A tyrosine on a loop of the small ribosomal subunit protein bS6, from Alphaproteobacteria, is the landmark of this binding site. Next to it lies a sheet that mixes hydrophobic and charged side chains. The binder is an antibody Fv with a heavy and a light chain.

Target sequence: MAYYESVLVFRQDLTEPQVKEKAAKFTEIIKELGGNVKSTEFWGLKNLAYVIRKNRKAHYVMLNIELPGEQIAELERRSRIDEDVIRFLNVRVDELATTPSVMMKKNNEEGE

Starting design: VH: QITLKESGPTLVKPTQTLTLTCTVSGFSISKMDMHWIRQPPGKALEWLGVILLDGKKLYNAAFMSRLTITKDNSKNQVVLTMNNMDPVDTATYYCAASTVGIGIFYLWGQGTLVTVSS VL: DIQMTQSPSSLSASVGDRVTITCKASQDIENELAWYQQKPGKAPKLLIRDATKFETGVPDRFSGSGYGTDFTFTISSLQPEDIATYFCQQSDKRPYTFGQGTKLEIK

The two are predicted to dock like this:
Amino acid sequence: MAYYESVLVFRQDLTEPQVKEKAAKFTEIIKELGGNVKSTEFWGLKNLAYVIRKNRKAHYVMLNIELPGEQIAELERRSRIDEDVIRFLNVRVDELATTPSVMMKKNNEEGE
Amino acid sequence: QITLKESGPTLVKPTQTLTLTCTVSGFSISKMDMHWIRQPPGKALEWLGVILLDGKKLYNAAFMSRLTITKDNSKNQVVLTMNNMDPVDTATYYCAASTVGIGIFYLWGQGTLVTVSS
Amino acid sequence: DIQMTQSPSSLSASVGDRVTITCKASQDIENELAWYQQKPGKAPKLLIRDATKFETGVPDRFSGSGYGTDFTFTISSLQPEDIATYFCQQSDKRPYTFGQGTKLEIK
């Protein structure tokens, strides 16, 4: 088992429910490949530094995953063929963050 | 562990061309956007430009007439070339990496001080 | 270019103090703001992205807030290892631009 920070970048015209549905799809793909998603971070609709496949904005989702190291190539293949994924990046890490930061929790509570 | 290390001359004469190399270990530069950022002594950081994972280059307009960024995926190296150096270009030069498509720099080299003087 | 104006330029405080640093953008950048810590002789270290979101391993005494043009970075209880220069950076539009920094010292 290896640990990854897996960033998925989706086309701008998806709705928030569709982004959550895509995150769930990739969670199932990771489970199918013998891995597990420990946590999911939705970074929201962000301005792109440059145009990607006619998108000026994109939805960013980061999955903290564990996955058999030999399966990262298949996860990347699945990401590459998904028509809604315009970019992806998988970075191997030594340890995953498993809880939100305390300040993220405080800020969310104050903004609600 | 991913590391970035800048190398090149520490002293350059005015009008000369600076060439710096960023060597990346632990991850392929073909999968990252690679940036150059400098910090003049006692001043704010200045973003110089980026070479994207697909090789496209985007430069800060203030430097683009003198600036070239290239990469060699087989050596996992990014190269900064800046022509016509001037004493005001004295700075610590950093290479940095961002996630694809956004300009947030979560990996930095240690930096190299380049002094431009006669 | 988006100018980032940071204040104060330097700050002296005691261990345990609450420290507040502000950053103002010359135009609306939504939440596209990062905070960095730079210790002497070292590269910047990313602490906070998107104005409020911590990077992994950042102590909970650090916080960020703001939206639009006015942003705040806070250390709730200063520790000796927090001696550094702190920078904001806008990530909304190229060229990416940085505040001039706040040098934080212990009394």
């Amino acid at each position: 088992m290896a640990y990854y920070e897996s960033v998925l970048v989706f086309r701008q015209d998806l709705t928030e429910p569709q982004v959550k549905e895509k995150a769930a799809k990739f969670t199932e793909i990771i489970k199918e490949l013998g891995g597990n998603v420990k946590s999911t971070e939705f970074w929201g609709l962000k301005n792109l530094a440059y145009v990607i496949r006619k998108n000026r904005k994109a939805h960013y989702v980061m999955l903290n995953i564990e996955l058999p190291g030999e399966q990262i190539a298949e996860l990347e293949r699945r990401s590459r063929i998904d028509e809604d994924v315009i970019r992806f990046l998988n970075v191997r890490v030594d340890e995953l963050a498993t809880t939100p930061s305390v300040m993220m929790k405080k800020n969310n509570e104050e903004g609600e | 562990q991913i590391t970035l290390k800048e190398s090149g001359p520490t002293l350059v004469k005015p009008t000369q061309t600076l060439t710096l190399t960023c060597t990346v270990s632990g991850f392929s530069i073909s999968k990252m956007d690679m940036h150059w950022i400098r910090q003049p002594p006692g001043k704010a950081l200045e973003w110089l430009g980026v070479i994207l994972l697909d090789g496209k280059k985007l430069y800060n307009a203030a430097f683009m007439s003198r600036l070239t960024i290239t990469k060699d995926n087989s050596k996992n190296q990014v190269v900064l070339t800046m022509n016509n150096m001037d004493p005001v270009d004295t700075a610590t030069y950093y290479c940095a990496a961002s996630t694809v498509g956004i300009g947030i720099f979560y990996l930095w080299g240690q930096g190299t001080l380049v002094t431009v003087s006669s | 270019d988006i100018q980032m104006t940071q204040s104060p330029s330097s700050l002296s405080a005691s261990v345990g103090d609450r420290v507040t640093i502000t950053c103002k953008a010359s135009q609306d950048i939504e939440n596209e703001l990062a905070w960095y810590q730079q210790k002497p002789g070292k590269a910047p270290k990313l602490l906070i992205r998107d104005a409020t979101k911590f990077e992994t391993g950042v102590p909970d005494r650090f916080s960020g807030s703001g939206y639009g043009t006015d942003f705040t970075f806070t250390i709730s209880s200063l520790q000796p290892e927090d001696i550094a220069t702190y920078f904001c950076q806008q990530s909304d539009k190229r060229p990416y631009t940085f505040g001039q920094g706040t040098k934080l010292e212990i009394k």

Every structure here is a computed model, and every binding outcome is predicted rather than measured. Residues are numbered sequentially along each chain, not by an antibody scheme.

At the start, the heavy chain surrounds that tyrosine, target Tyr50, and reaches across to target Leu89, while the light chain meets target Trp43 and Lys46. Each round makes one edit to the parent, the best design so far.

Round 1 tries heavy V100W, which, when placed in the parent, seems highly unfavorable to predicted binding. Heavy Val100, in CDR-H3, rests against target Arg87 while its backbone hydrogen-bonds to target Tyr60. The variant yields no reliable model of the complex. Tryptophan is probably too bulky to let the loop sit so close, and the parent stays.

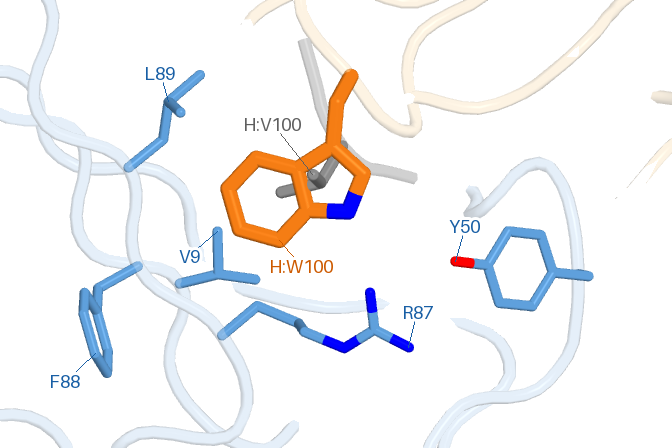
Heavy V100W near target Tyr50, Arg87 and Leu89, with the old side chain gray, the new one orange and target residues blue. Only one of the repeated predictions is pictured each time, with dashes for its possible hydrogen bonds; the text goes by what most predictions agree on, which may be fewer bonds.

Judged against the parent, heavy K31H confers greatly diminished predicted binding in round 2. Heavy Lys31, in CDR-H1, forms a salt bridge with Glu76 on a target helix. The variant's placement is uncertain, but histidine is shorter and mostly uncharged, so it likely cannot sustain that pairing. Lysine is kept.

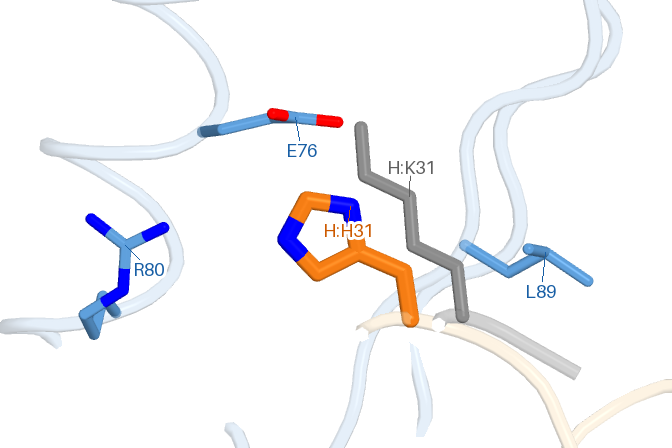
Heavy K31H beside target Glu76, Arg80 and Leu89.

In round 3, the heavy F27Y variant is predicted to underperform the parent. Heavy Phe27, in CDR-H1, lies against target Leu89, Asn90 and Val91. Tyrosine adds a hydroxyl that may be costly to bury on this largely nonpolar strand, though no dependable model shows it. The edit is dropped.

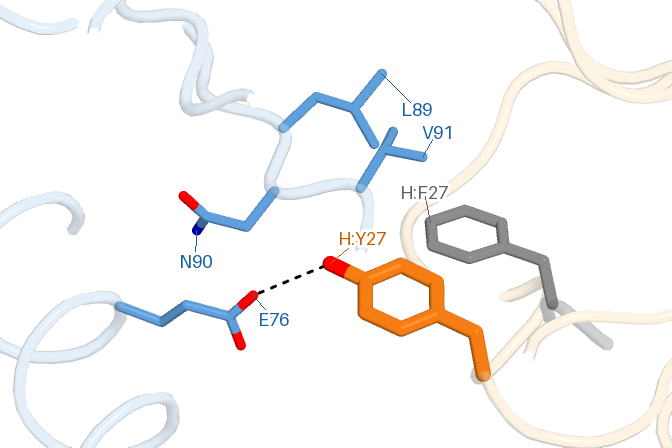
Heavy F27Y with target Leu89, Asn90 and Val91.

The heavy T99P edit of round 4 badly hurts modelled binding. Heavy Thr99, in CDR-H3, only grazes target Val7, Tyr60 and Leu89, so its contacts hardly explain the loss, and the variant cannot be placed with confidence. Proline restricts the backbone and removes an amide hydrogen, which may distort the loop. Threonine remains.

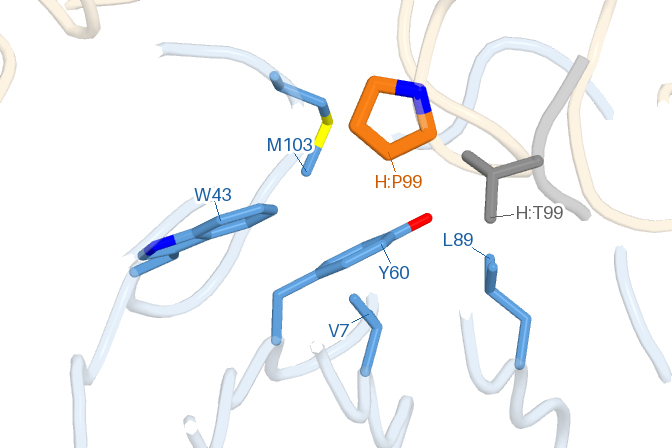
Heavy T99P near target Val7, Tyr60 and Leu89.

In round 5, light R94Y is expected to render the binder less sticky than the parent. Light Arg94, in CDR-L3, hydrogen-bonds to the backbone of target Ala49. The variant's binding geometry is unresolved, but a rigid aromatic ring may fit poorly beside this target loop. The parent stands.

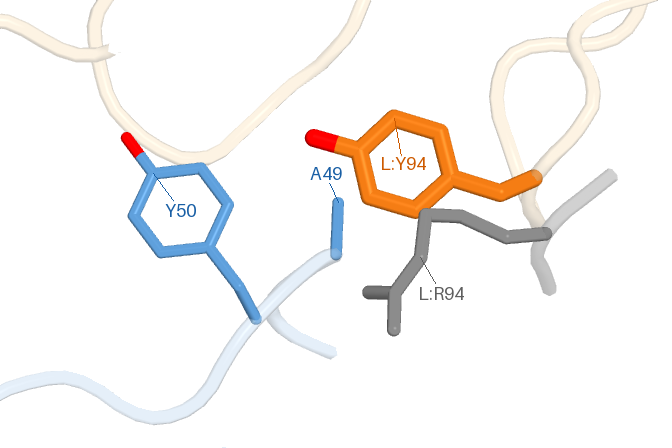
Light R94Y beside target Ala49 and Tyr50.

Round 6 places light R49V in the parent, where it appears very unfavorable to computed binding. Although a framework residue, light Arg49 forms a salt bridge with target Glu41 and leans on target Trp43. No trustworthy complex emerges with valine, which presumably lacks both the charge and the reach for these roles. Arginine stays.

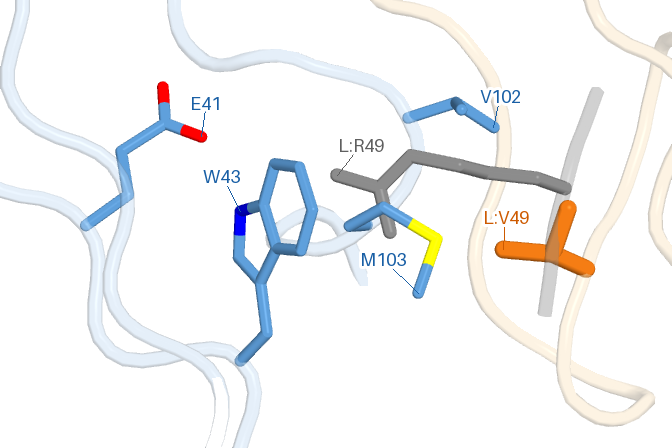
Light R49V with target Glu41 and Trp43.

Compared with the parent, light R94L confers essentially no change in predicted binding in round 7. Leucine gives up the hydrogen bond and only brushes target Ala49, but the binder shifts and light Tyr96 settles against that alanine. The arginine's bond therefore seems dispensable, suggesting that tyrosine's trouble in round 5 lies in its shape. With no gain, the edit is not carried forward.

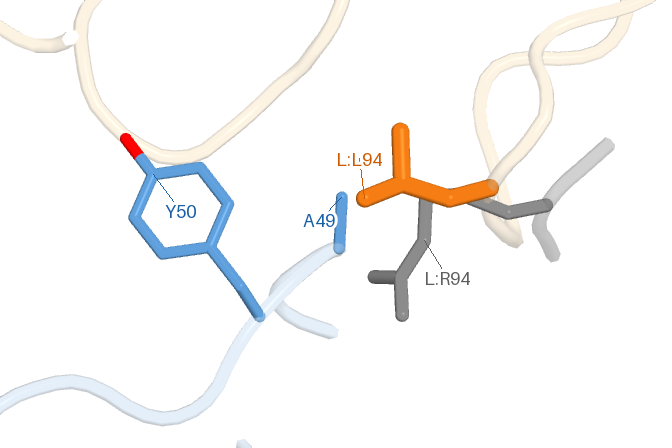
Light R94L beside target Ala49 and Tyr50.

In round 8, the heavy G101I variant falls far short of the parent in modelled binding. Heavy Gly101, in CDR-H3, uses its backbone to hydrogen-bond with target Tyr50 and with the backbone of target Ala49. The variant finds no convincing fit, perhaps because a branched side chain crowds so close an approach. Glycine is retained.

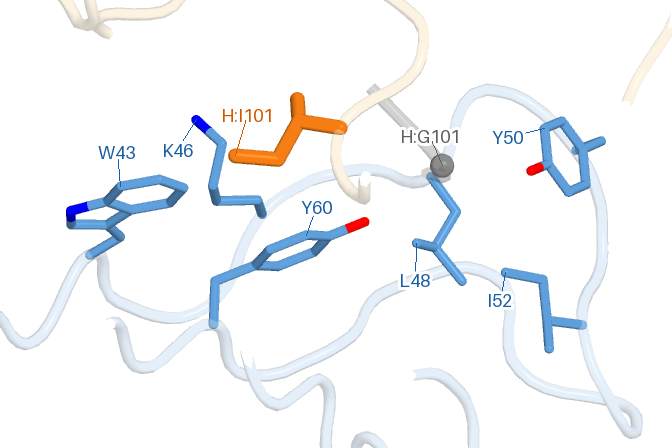
Heavy G101I laid onto the parent's pose, near target Leu48, Tyr50, Ile52 and Tyr60.

The heavy D33N edit in round 9 is predicted to hurt binding severely. Heavy Asp33, in CDR-H1, both hydrogen-bonds to target Tyr50 and presses against it. The variant's contacts cannot be read reliably. Since asparagine is nearly the same size, the loss may reflect the missing carboxylate, a strong acceptor for a tyrosine hydroxyl. The parent is unchanged.

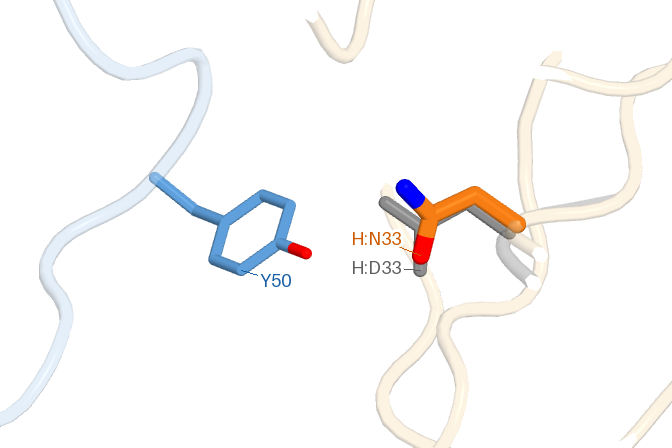
Heavy D33N overlaid on the parent's pose, with target Tyr50.

In round 10, heavy D33F leaves the binder far less sticky than the parent, by prediction. Phenylalanine might in principle stack with target Tyr50, but no credible arrangement appears. It cannot make the aspartate's hydrogen bond and may also be too large, so aspartate stays.

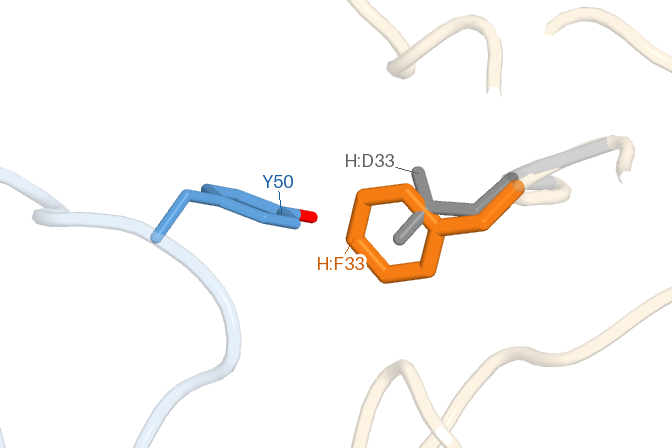
Heavy D33F superimposed on the parent's pose, with target Tyr50.

Round 11 puts heavy I102L into the parent, and it seems favorable to predicted binding. This CDR-H3 residue touches target Lys46 and Tyr60 both before and after. The differences lie elsewhere: heavy Tyr106 now meets target Leu89 and light Thr56 hydrogen-bonds to target Glu5, while heavy Phe27 loses touch with target Val91. Moving the side chain's branch point may let the whole interface settle differently. This variant becomes the parent.

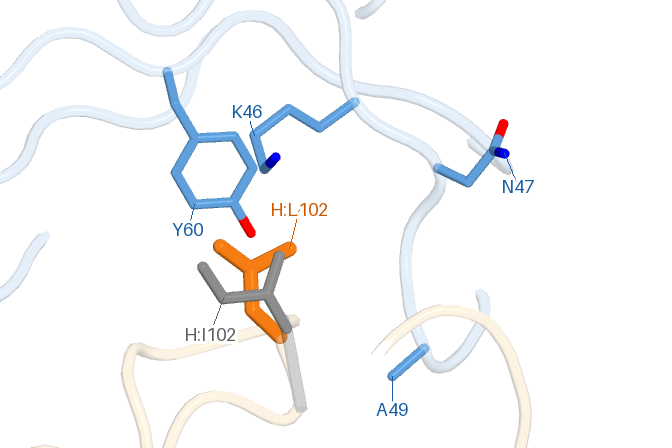
Heavy I102L among target Lys46, Asn47, Ala49 and Tyr60.

Judged against that new parent, light D50L confers improved modelled binding in round 12. This CDR-L2 position trades a salt bridge with target Lys46 for contact with target Trp43. Heavy Leu102 also moves from the lysine to the tryptophan, while light Asn31 gains a hydrogen bond to the lysine and light Glu32 nestles against it. Covering the aromatic ring plausibly pays because the lysine still has polar partners. The edit joins heavy I102L in the parent.

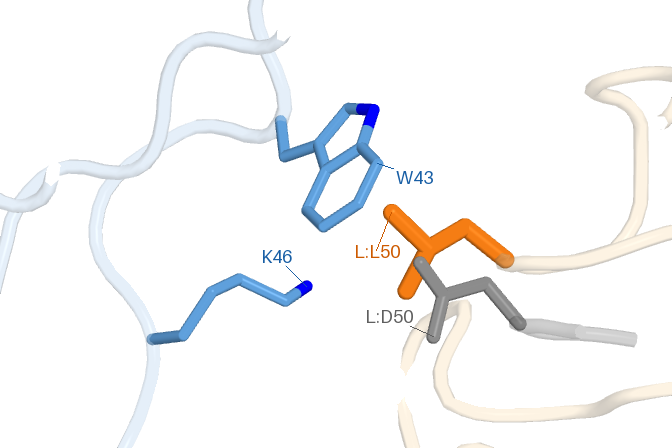
Light D50L with target Trp43 and Lys46.

In round 13, the light E55K variant is predicted to outperform the parent by a wide margin. Light Glu55, in CDR-L2, holds its negative charge close to target Glu5, whereas lysine lies against that glutamate. Neighboring light Thr56 adds close contact with target Glu5 and a hydrogen bond to target Asn64, though light Glu32 loses its snug fit against target Lys46. The new lysine shows no salt bridge, so relief of repulsion is the likelier explanation. The edit is carried forward.

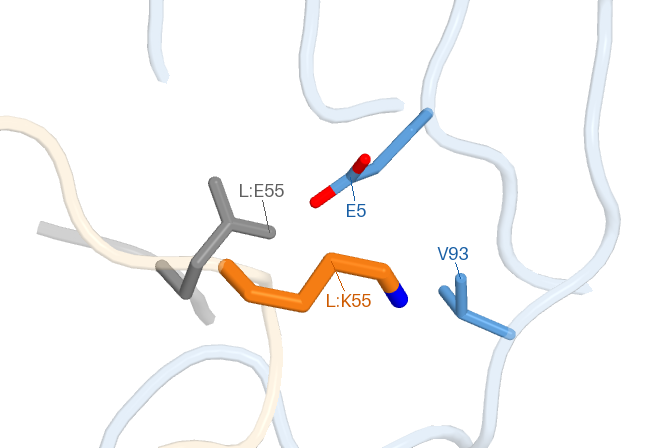
Light E55K near target Glu5 and Val93.

The heavy G101F edit of round 14 sharply hurts computed binding relative to the updated parent. Phenylalanine keeps the backbone bond with target Ala49 and touches target Tyr50, Ile52 and Arg87. Heavy Asp54 and Lys56 also reach target Tyr50, and heavy Leu102 regains target Lys46. However, the tyrosine loses its bond to the glycine backbone and its contacts with heavy Asp33. The added contacts apparently cannot replace that original grip, and the edit is discarded.

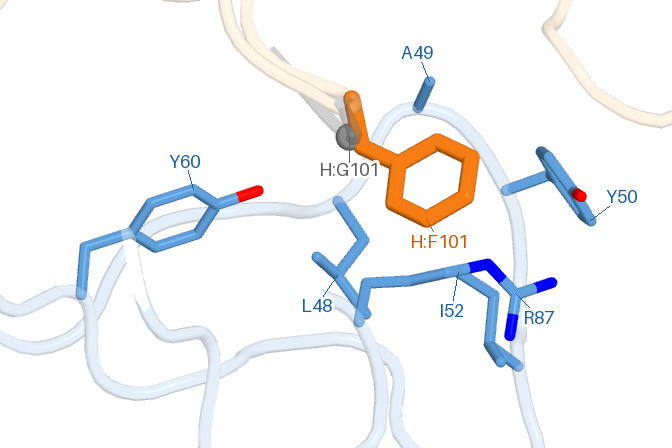
Heavy G101F among target Ala49, Tyr50, Ile52 and Arg87.

In round 15, heavy K31R is expected to make the binder about as sticky as the parent. Arginine preserves the salt bridge with target Glu76, while heavy Leu53 slips away from target Arg87. Together with round 2, this suggests that a long, positive side chain is what matters here. The parent keeps lysine.

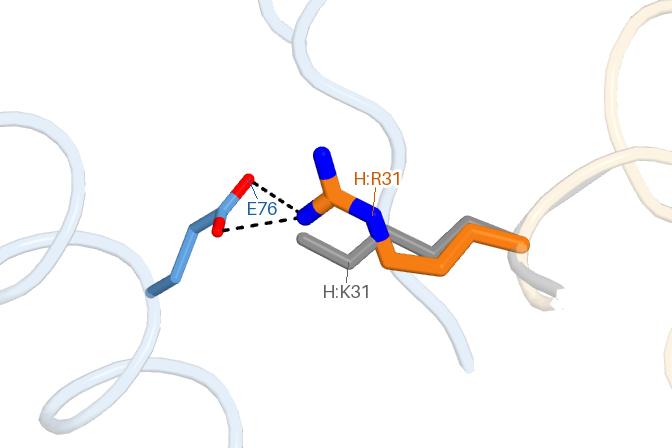
Heavy K31R beside target Glu76.

Round 16 tries heavy D33N in the current parent, where it appears strongly unfavorable to predicted binding. Asparagine still hydrogen-bonds to target Tyr50 but no longer presses against it. Heavy Val100 gains contact with target Leu89, and heavy Leu53 loses target Arg87. A neutral hydrogen bond seems a poor substitute for the charged one, and the edit is left out.

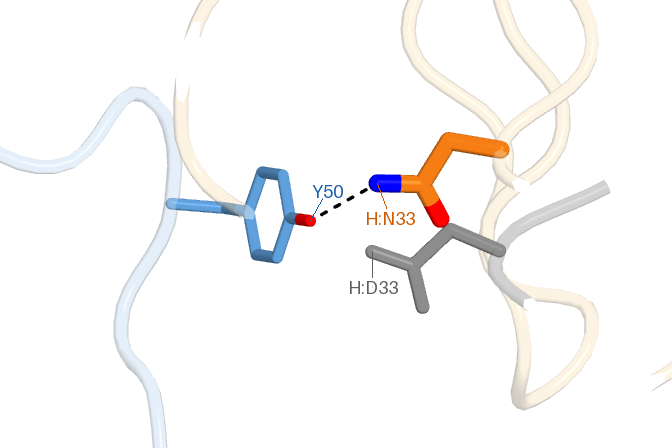
Heavy D33N beside target Tyr50.

The best design of the series is the round 13 variant, carrying heavy I102L, light D50L and light E55K. It is predicted to bind far better than the start, and its interface is modelled with confidence.

Final design: VH: QITLKESGPTLVKPTQTLTLTCTVSGFSISKMDMHWIRQPPGKALEWLGVILLDGKKLYNAAFMSRLTITKDNSKNQVVLTMNNMDPVDTATYYCAASTVGLGIFYLWGQGTLVTVSS VL: DIQMTQSPSSLSASVGDRVTITCKASQDIENELAWYQQKPGKAPKLLIRLATKFKTGVPDRFSGSGYGTDFTFTISSLQPEDIATYFCQQSDKRPYTFGQGTKLEIK

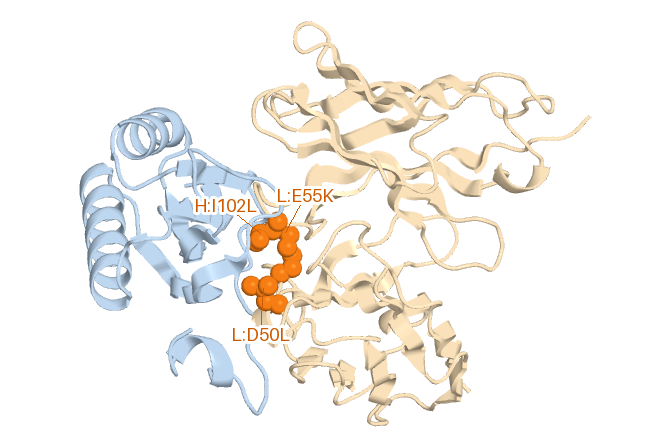
The whole final complex, with the target pale blue, the binder pale orange and the side chains that differ from the start as orange spheres.

The predictions favor a binder that holds the target's Ala49 and Tyr50 loop closely, with aspartate at heavy 33 and glycine at heavy 101. Nearby, they prefer threonine to proline at heavy 99 and valine to tryptophan at heavy 100. Hydrophobic patches call for nonpolar cover: leucines at heavy 102 and light 50 around target Trp43, and phenylalanine at heavy 27 on target Leu89. Light Asn31 and Glu32 supply polar partners for target Lys46.

Opposite the target's glutamates, the predictions favor long, positive side chains. Lysine or arginine at heavy 31 suits target Glu76, and lysine at light 55 suits target Glu5. Arginine at light 49 pairs with target Glu41 at the start and with target Glu5 in the final model. Light 94 is more forgiving, accepting arginine or leucine. The choices to avoid are a negative charge at light 55, bulk at heavy 100 or 101, tyrosine at heavy 27 or light 94, and loss of charge at heavy 31, heavy 33 or light 49.